Side-chain replacements in a minibinder against a fungal CBM1 domain-containing protein

The surface covered by the binder lay mainly near the target's C-terminus, where short strands and loops displayed a tryptophan and two adjacent tyrosines among glutamines and glycines. The target was a CBM1 domain-containing protein from Dikarya, and the binder was a helical protein of 90 residues. Nothing was measured experimentally; all structures and binding effects were computational predictions.

Target sequence: MKTSVALLSLLVASARAGNVVWSGIFNSSFAVADFDKWSFSNEIAPWQWYIHGPGATSEYLAVSPNFKNPADTSDAQGIKITIDGTSFWNGQTMERSEILPQTSANIGTGHLYYHFSLMTSTTNPPNAGFEHQIAFFESHFTEIKYGLIDGEAGTTDNLLRWDTNSQTQWSTQLVANNWYNFAYDIDFSGGTCGLWASNGSAPLVQIKSGISCSPSSNSADWHVGELRLPNGGTNAAAEDWYWSGVFVEQAPITTSIAGPFPGQGGSAGTAPPSSVSSVGPTSVAPTTTVVTPTPVPTSSSTASASGPTQTIWGQCGGQGFTGPTSCAAGSTCSVGNPYYSQCIPS

Starting binder: GSDMEDVLRYKRENDPAFYEMLMEAKENSMNAFRNLMAIDPSEEVIEALMEALFDAVKRQMDHYGYGEEDFSDEQIEEFIEYVYQKVKRE

In silico complex, binder last:
């Protein structure tokens, strides 16, 4: 399938109305158990591992045609991301479940649009008494927040907020069963942030542009999911957040909620399921014409052809080192200091 | 406690992907200390290697989307010291 991946990429690129740099669009064959297959030697692009609690993956993630924005015809499936009283990661006190892009493309440079759509329902609704951090970069230069911000007065706050440099630039009320569509407008070179937004099936409209910010990304630190702070208390209630239309592109922005590959994913299902445990919904979509989907390209491994090489992240130099000084394909020997050089992915 | 063995066991049980990344970093760091120890380094040279290994672990974490909330700078320092002590006891 290596040749097929290259051919499919070329065909998809020639048919696109924009320049998609990275796509998190889910095809019909994707299953959340695929995240359990991820390792350094078995990548599941376009996603790497996900941040989660100690439960099974199916407790925190579910995919279904019923979980996407009905107007999104690029995704075959939306993803439901769940936090609950077990969603603690790495000994931390906040609850979180988050998936992260995996790409060789540089999505931390130039002028890019980061697309995502969100919906919540009356089943496992978000708790407005706690601060949520959503669709953030590790540096938090821009993000979506929801709920009472830790340290603010009051007991609840039902605002979905777009923040830049920890200042709210735009907000709206979170209404159950409404889709909220977003694109961050990030100029990494010029140091500005903006937002495009719409509701339901409406095309994105520009909300704000040119807000000074300090954007920074290593292309692997954008968190797709939700994090809930304790705000000095405790919260064990489950929350389900539904995600649709996740991708990154260069100008011109795609404003249609149908997304970057219109029609590829077909129509949505009949309804969001109630509490879902380990698998997608059991509900059957209404009678629809099945369209044969175009296969999504996957990454291929690179084989070394000559002499001994060092693995990615392995030592390739330094005083006392006697092993290989050449790095495996896809990595380059980077000098740290006179005592340590390391193979770093290119 | 904050015993690094306990921290690593917790990661293995609760975050197998991050744990596997740390075990790769552990083996690479152990090999780096072994290579350096073979040339009878001064204390200053050992400290210089530790600084480079700290940066290397941080870089590997950043590449895979892990941040300070996953493994703090203090935990990285403790991890490098833990690796050094293991090699030193060989």
């Amino acid at each position: 399938m290596k040749t097929s991946v290259a051919l499919l990429s070329l065909l998809v690129a020639s048919a696109r109305a924009g320049n998609v740099v990275w796509s998190g669009i889910f095809n019909s064959s994707f299953a959340v158990a695929d995240f359990d297959k991820w390792s350094f030697s078995n990548e599941i692009a376009p996603w790497q591992w996900y941040i989660h609690g100690p439960g099974a993956t199916s407790e925190y993630l579910a995919v279904s045609p019923n979980f996407k924005n009905p107007a999104d015809t690029s995704d075959a499936q939306g993803i439901k991301i769940t936090i609950d009283g077990t969603s603690f990661w790495n000994g931390q006190t906040m609850e979180r479940s988050e998936i992260l892009p995996q790409t060789s493309a540089n999505i931390g440079t130039g002028h890019l649009y980061y697309h995502f759509s969100l919906m919540t329902s009356t089943t496992n609704p978000p708790n407005a008494g706690f601060e949520h951090q959503i669709a953030f970069f590790e540096s938090h230069f821009t993000e979506i927040k929801y709920g009472l911000i830790d340290g603010e007065a009051g007991t609840t706050d039902n605002l979905l907020r777009w923040d830049t440099n920890s200042q709210t630039q735009w907000s709206t009320q979170l209404v159950a069963n409404n889709w909220y569509n977003f694109a961050y407008d990030i100029d990494f070179s010029g140091g500005t942030c903006g937002l495009w937004a719409s509701n339901g099936s409406a095309p994105l409209v520009q909300i704000k542009s040119g807000i000074s910010c300090s954007p920074s990304s290593n292309s692997a630190d954008w968190h797709v999911g939700e994090l809930r702070l304790p705000n000095g208390g405790t919260n064990a209630a489950a929350e389900d957040w539904y995600w649709s239309g996740v991708f990154v592109e260069q100008a011109p922005i795609t404003t249609s909620i149908a997304g970057p590959f219109p029609g590829q994913g077909g129509s949505a299902g009949t309804a969001p399921p109630s509490s879902v445990s380990s698998v997608g919904p059991t509900s059957v979509a209404p009678t629809t014409t099945v369209v044969t989907p175009t296969p999504v390209p996957t990454s291929s491994s690179t084989a070394s052809a000559s002499g001994p090489t060092q693995t990615i992240w392995g030592q390739c130099g330094g005083q006392g080192f006697t092993g290989p000084t050449s790095c495996a394909a896809g990595s380059t020997c980077s000098v740290g200091n006179p005592y340590y050089s390391q193979c770093i992915p290119s | 406690g904050s015993d690094m063995e306990d921290v690593l066991r917790y990661k293995r049980e609760n975050d197998p992907a991050f744990y596997e990344m740390l075990m790769e970093a552990k083996e690479n760091s152990m090999n780096a200390f072994r290579n350096l120890m073979a040339i009878d380094p001064s204390e200053e040279v050992i400290e210089a290697l530790m600084e480079a290994l700290f940066d290397a672990v941080k870089r590997q974490m950043d590449h895979y989307g892990y941040g300070e909330e996953d493994f703090s700078d203090e935990q990285i320092e403790e991890f490098i010291e833990y690796v050094y002590q293991k090699v030193k006891r060989e």

In the starting model, binder helices 2 and 3 did most of the work. Binder Ala32, Leu49, Ala52 and Leu53 gathered around target Tyr340, Val45 and Ala48 lay against Tyr339, and Asn28, Gln60, His63 and Tyr64 met Trp313. The binder also reached more distant parts of the target chain, including Trp38, Phe40, Trp89 and Asn90.

The first candidate carried K11I, in helix 1. Under this variant, interaction with the target was predicted to be essentially unaffected. Neither the charged lysine nor the hydrophobic isoleucine held a steady target contact, although the pose shifted. The starting binder remained the best design so far.

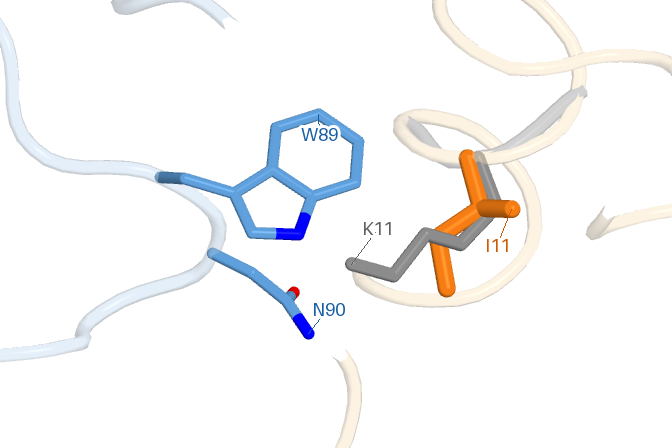
Binder replacement K11I with target Trp89 and Asn90, showing the old side chain in gray, the new one in orange and target residues in blue. Here and below, any dashes link polar atoms that lie close in one sampled model; only those that persist from model to model count as bonds in the text.

The next candidate combined E51D, F54Y and R59T in helix 3. In the prediction, these left the binder holding the target about as tightly as before. Positions 51 and 54 made no steady contact in either form. Binder Arg59 had hydrogen-bonded to target Gln342 and rested against Ile344, while the shorter threonine kept only the Ile344 contact. The set was not carried forward.

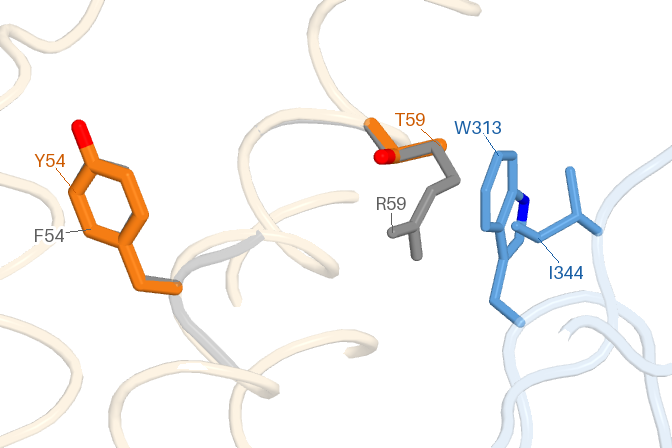
Binder replacements R59T and F54Y with target Trp313 and Ile344.

F54Y and R59T were then tried with V45S, also in helix 3. Against the starting binder, the computed result was better. Binder Val45 had simply leaned on target Tyr339; serine stayed against it and added a hydrogen bond. Tyr54 again had no steady contact, and Thr59 again kept only Ile344. As the pose shifted, binder Leu36 and Leu49 gained contact with Tyr339 and Ala56 with Tyr340, while Asn35 lost its hydrogen bond to Gln315. Comparison with the previous candidate pointed toward the serine without isolating it. All three replacements entered the best design so far.

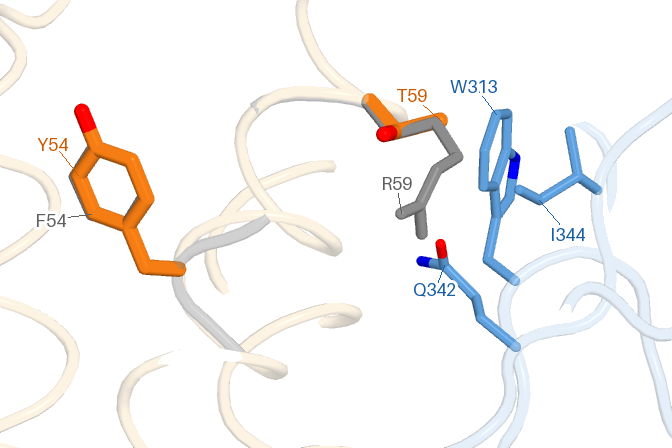
Binder replacements R59T and F54Y with target Trp313, Gln342 and Ile344.

L53F and Y64S in helix 3 came together with E78R in helix 4. Under this variant, interaction with the target was predicted to be strongly disfavoured. No reliable pose emerged, so the new contacts could not be read. Binder Leu53 had sat against target Tyr340, Tyr64 had hydrogen-bonded to Trp313 and touched it along with Pro295 and Val296, and Glu78 had made no steady contact. Crowding at 53 and loss of the ring at 64 were both plausible causes. None of the three was kept.

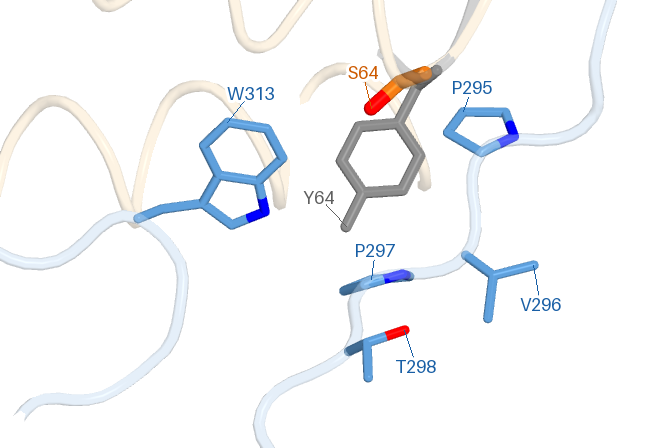
Binder replacement Y64S with target Pro295, Val296, Pro297, Thr298 and Trp313.

A48K, alone in helix 3, probably left the binder gripping the target more tightly, according to the modelling. Like the alanine, lysine made a backbone hydrogen bond to target Asn337 and lay against Tyr339, in a shifted pose. Its long aliphatic stem may have covered the ring more fully, but the unchanged contact partners did not explain the gain. Lys48 joined the best design so far.

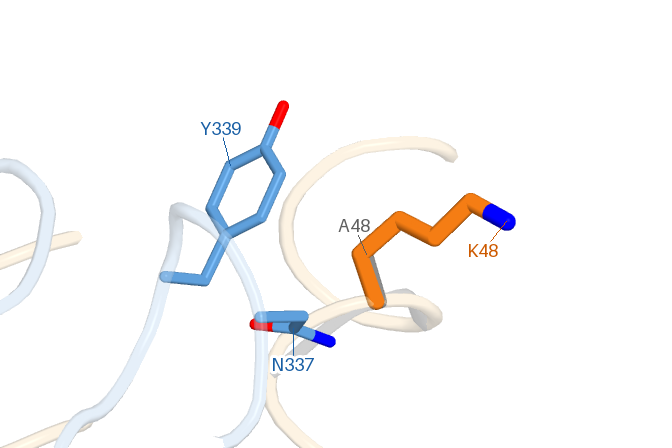
Binder replacement A48K with target Asn337 and Tyr339.

The next replacement was N35L, in helix 2. Compared with the best design so far, its computed outcome was far worse. Binder Asn35 had only grazed target Gln315, Gly320 and Phe321. Leucine settled against Phe321, but the pose moved and the backbone hydrogen bond between binder Ala56 and target Gln342 disappeared. A local hydrophobic contact had apparently come at the expense of the wider fit, and asparagine stayed.

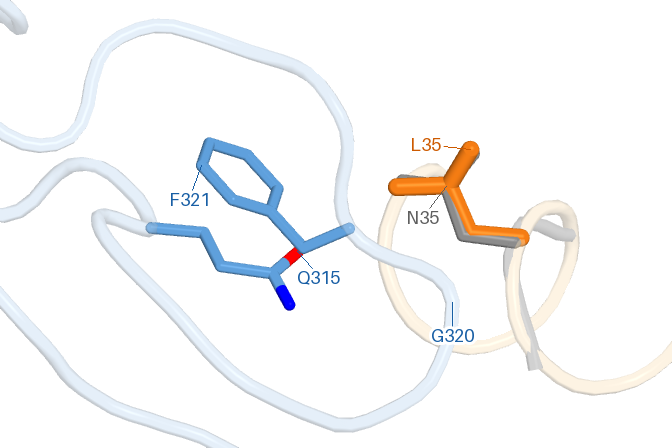
Binder replacement N35L with target Gln315, Gly320 and Phe321.

Under the A52G variant, in helix 3, interaction with the target was predicted to be disfavoured. The methyl group of binder Ala52 had rested on target Tyr340, whereas glycine only brushed Tyr340 and Asn337. Binder Ala56 picked up a contact with Gln342 in the shifted pose. Losing the methyl likely loosened the fit around the ring, and glycine also tends to destabilize helices. Alanine was retained.

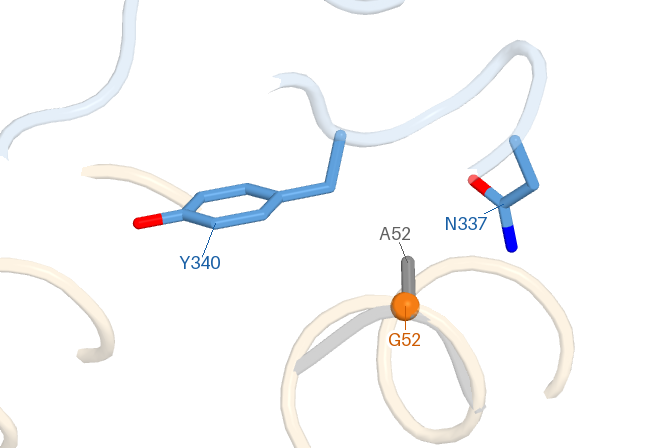
Binder replacement A52G with target Asn337 and Tyr340.

L49M, in the same helix, was expected to leave the binder attached much less tightly. Both leucine and methionine touched target Tyr339 and Tyr340, but the binder adopted a different pose. The branched leucine may have seated the two rings in a way the longer, more flexible methionine could not. Leucine stayed.

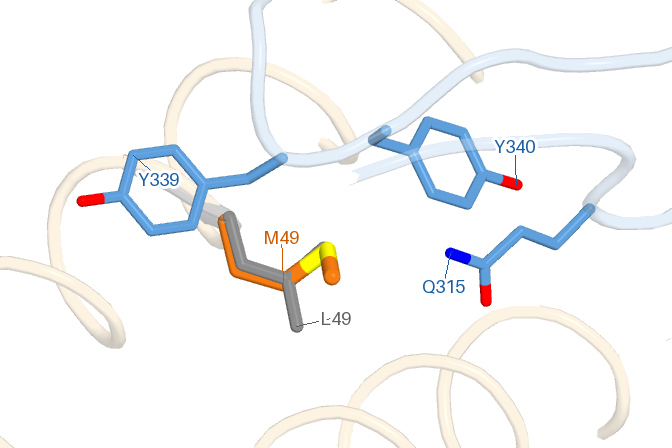
Binder replacement L49M with target Gln315, Tyr339 and Tyr340.

Y64F removed one hydroxyl group from helix 3. Relative to the best design so far, the prediction came out worse. Phenylalanine still lay against target Trp313, but the tyrosine's hydrogen bond to it was gone and the pose shifted. This suggested that the position needed the polar tip as well as the ring, and tyrosine was kept.

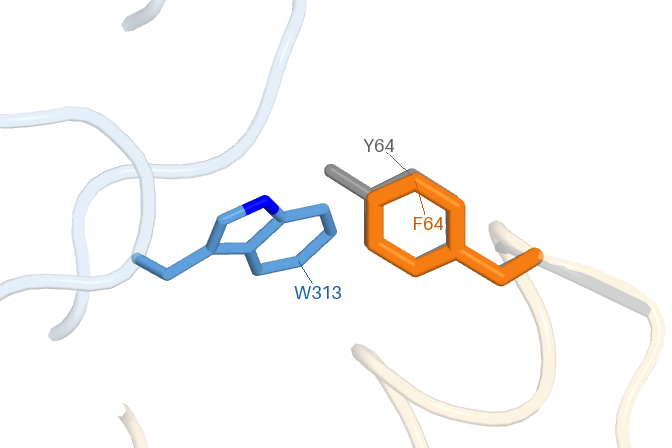
Binder replacement Y64F with target Trp313.

Another candidate joined M23L and L36T in helix 2 with Q60A in helix 3. With these, interaction with the target was predicted to be heavily disfavoured. Position 23 had no steady contact either way, and alanine at 60 still touched target Trp313, as glutamine had. Binder Leu36 had bridged target Gln319 and Tyr339, but threonine scarcely reached Gln319. In the shifted pose, binder Glu24 also lost Trp313 and Ile39 lost Gly320. Shortening residue 36 was a plausible cause, though it was not tested alone. The set was dropped.

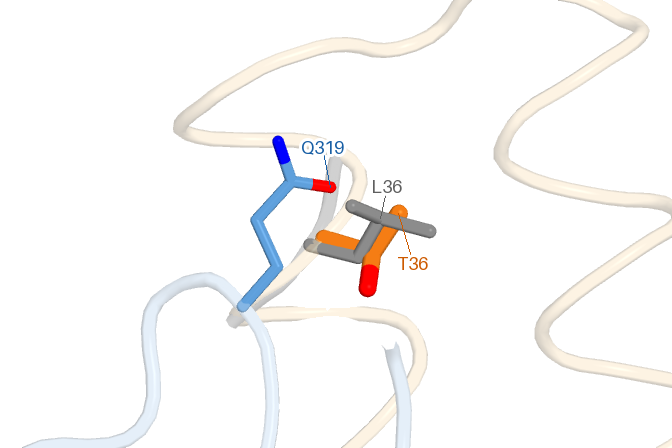
Binder replacement L36T with target Gln319.

E13V, in helix 1, probably loosened the binder's hold, by the computed comparison. Neither glutamate nor valine touched the target steadily, so the contacts offered no explanation, although the pose shifted. Valine's poorer suitability for helices may have mattered. Glutamate remained.

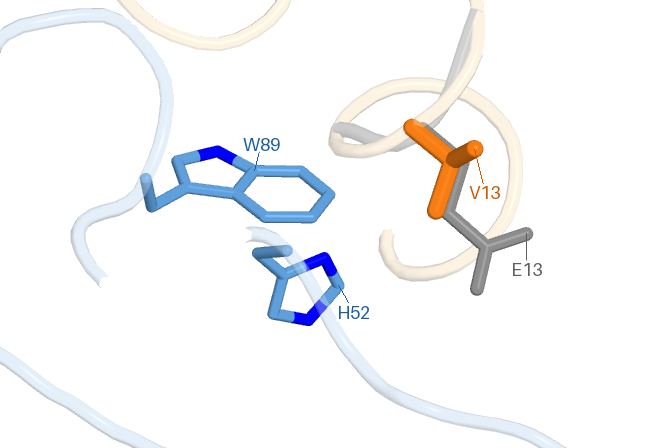
Binder replacement E13V with target His52 and Trp89.

E5L, E24F and K86L exchanged charged residues for hydrophobic ones in helices 1, 2 and 4. Set against the best design so far, the modelled result was worse. Positions 5 and 86 had no steady contact before or after. Phenylalanine at 24 met target Trp313, as glutamate already had, but in a different pose. The effects could not be separated, and none was carried forward.

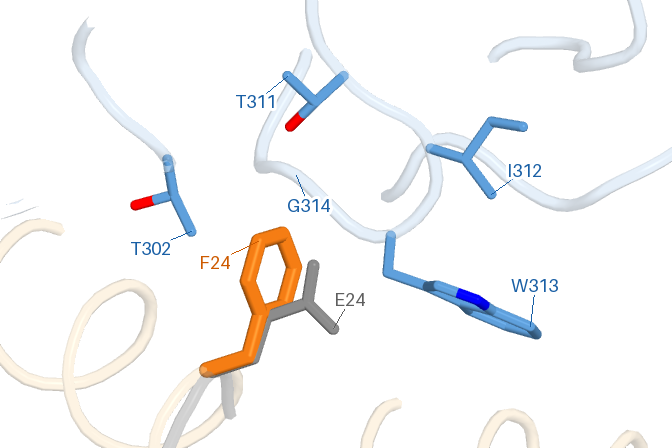
Binder replacement E24F with target Thr302, Thr311, Ile312, Trp313 and Gly314.

S45V, A52G and H63Y were combined in helix 3. Under this variant, predicted interaction with the target was strongly disfavoured. Valine lost the serine's hydrogen bond to target Tyr339, and glycine again had only a glancing contact with Tyr340 and Asn337. Tyrosine at 63 touched Trp313 and Pro345, just as histidine had. The binder took a different pose. Since A52G had already hurt the prediction by itself, H63Y could not be judged, and the set was discarded.

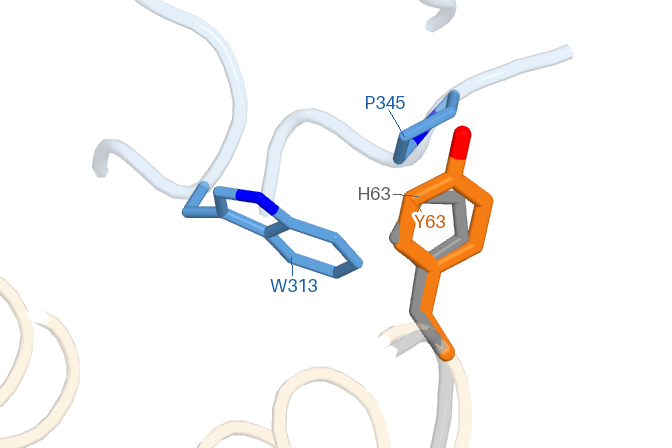
Binder replacement H63Y with target Trp313 and Pro345.

S45V on its own was predicted to leave the binder holding the target less tightly. Valine still lay against target Tyr339 but could not form the serine's hydrogen bond, and the pose changed. This isolated reversal supported the inference that the hydroxyl had contributed to the earlier gain. Serine stayed.

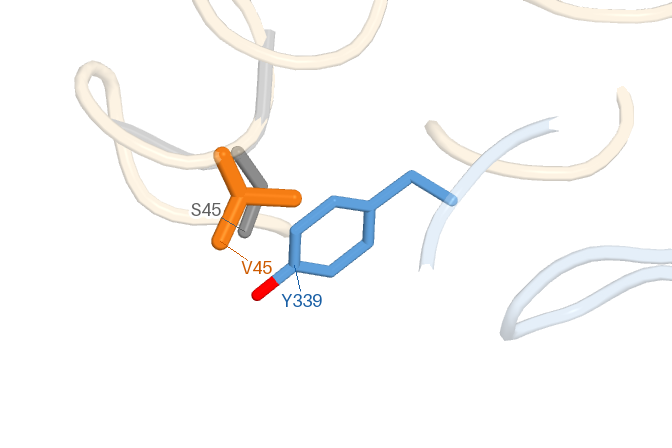
Binder replacement S45V with target Tyr339.

The best design overall therefore carried V45S, A48K, F54Y and R59T. It was predicted to be far better than the starting binder, with a confidently modelled interface.

Final binder: GSDMEDVLRYKRENDPAFYEMLMEAKENSMNAFRNLMAIDPSEESIEKLMEALYDAVKTQMDHYGYGEEDFSDEQIEEFIEYVYQKVKRE

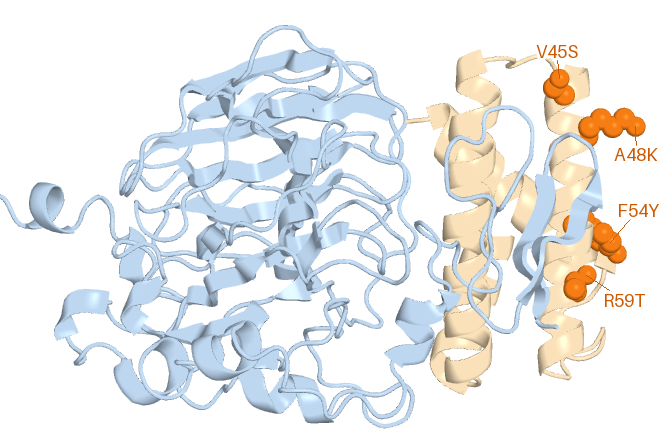
The whole final complex, with the target in pale blue, the binder in pale orange and side chains that differ from the start as orange spheres.

The predictions favoured a binder fitted closely around three target rings. At Tyr339, they preferred a small hydrogen-bonding serine at binder position 45 and lysine over alanine at 48, with Leu36 alongside. Leucine was preferred to methionine at 49, spanning both tyrosines. At Tyr340, position 52 needed its alanine methyl, among the contacts from Ala32, Leu53 and Ala56. At Trp313, they favoured tyrosine with its hydroxyl at 64, accompanied by Glu24, Gln60, His63 and a hydrogen bond from Asn28 to the target backbone. Binder Ile39 against Gln319 and Gly320, and Thr59 against Ile344, completed the edges.

The predictions argued against glycine at 52, against removing the hydroxyls at 45 and 64, and against leucine in place of the polar Asn35. Making residues outside the interface more hydrophobic brought no predicted benefit in any candidate that tried it.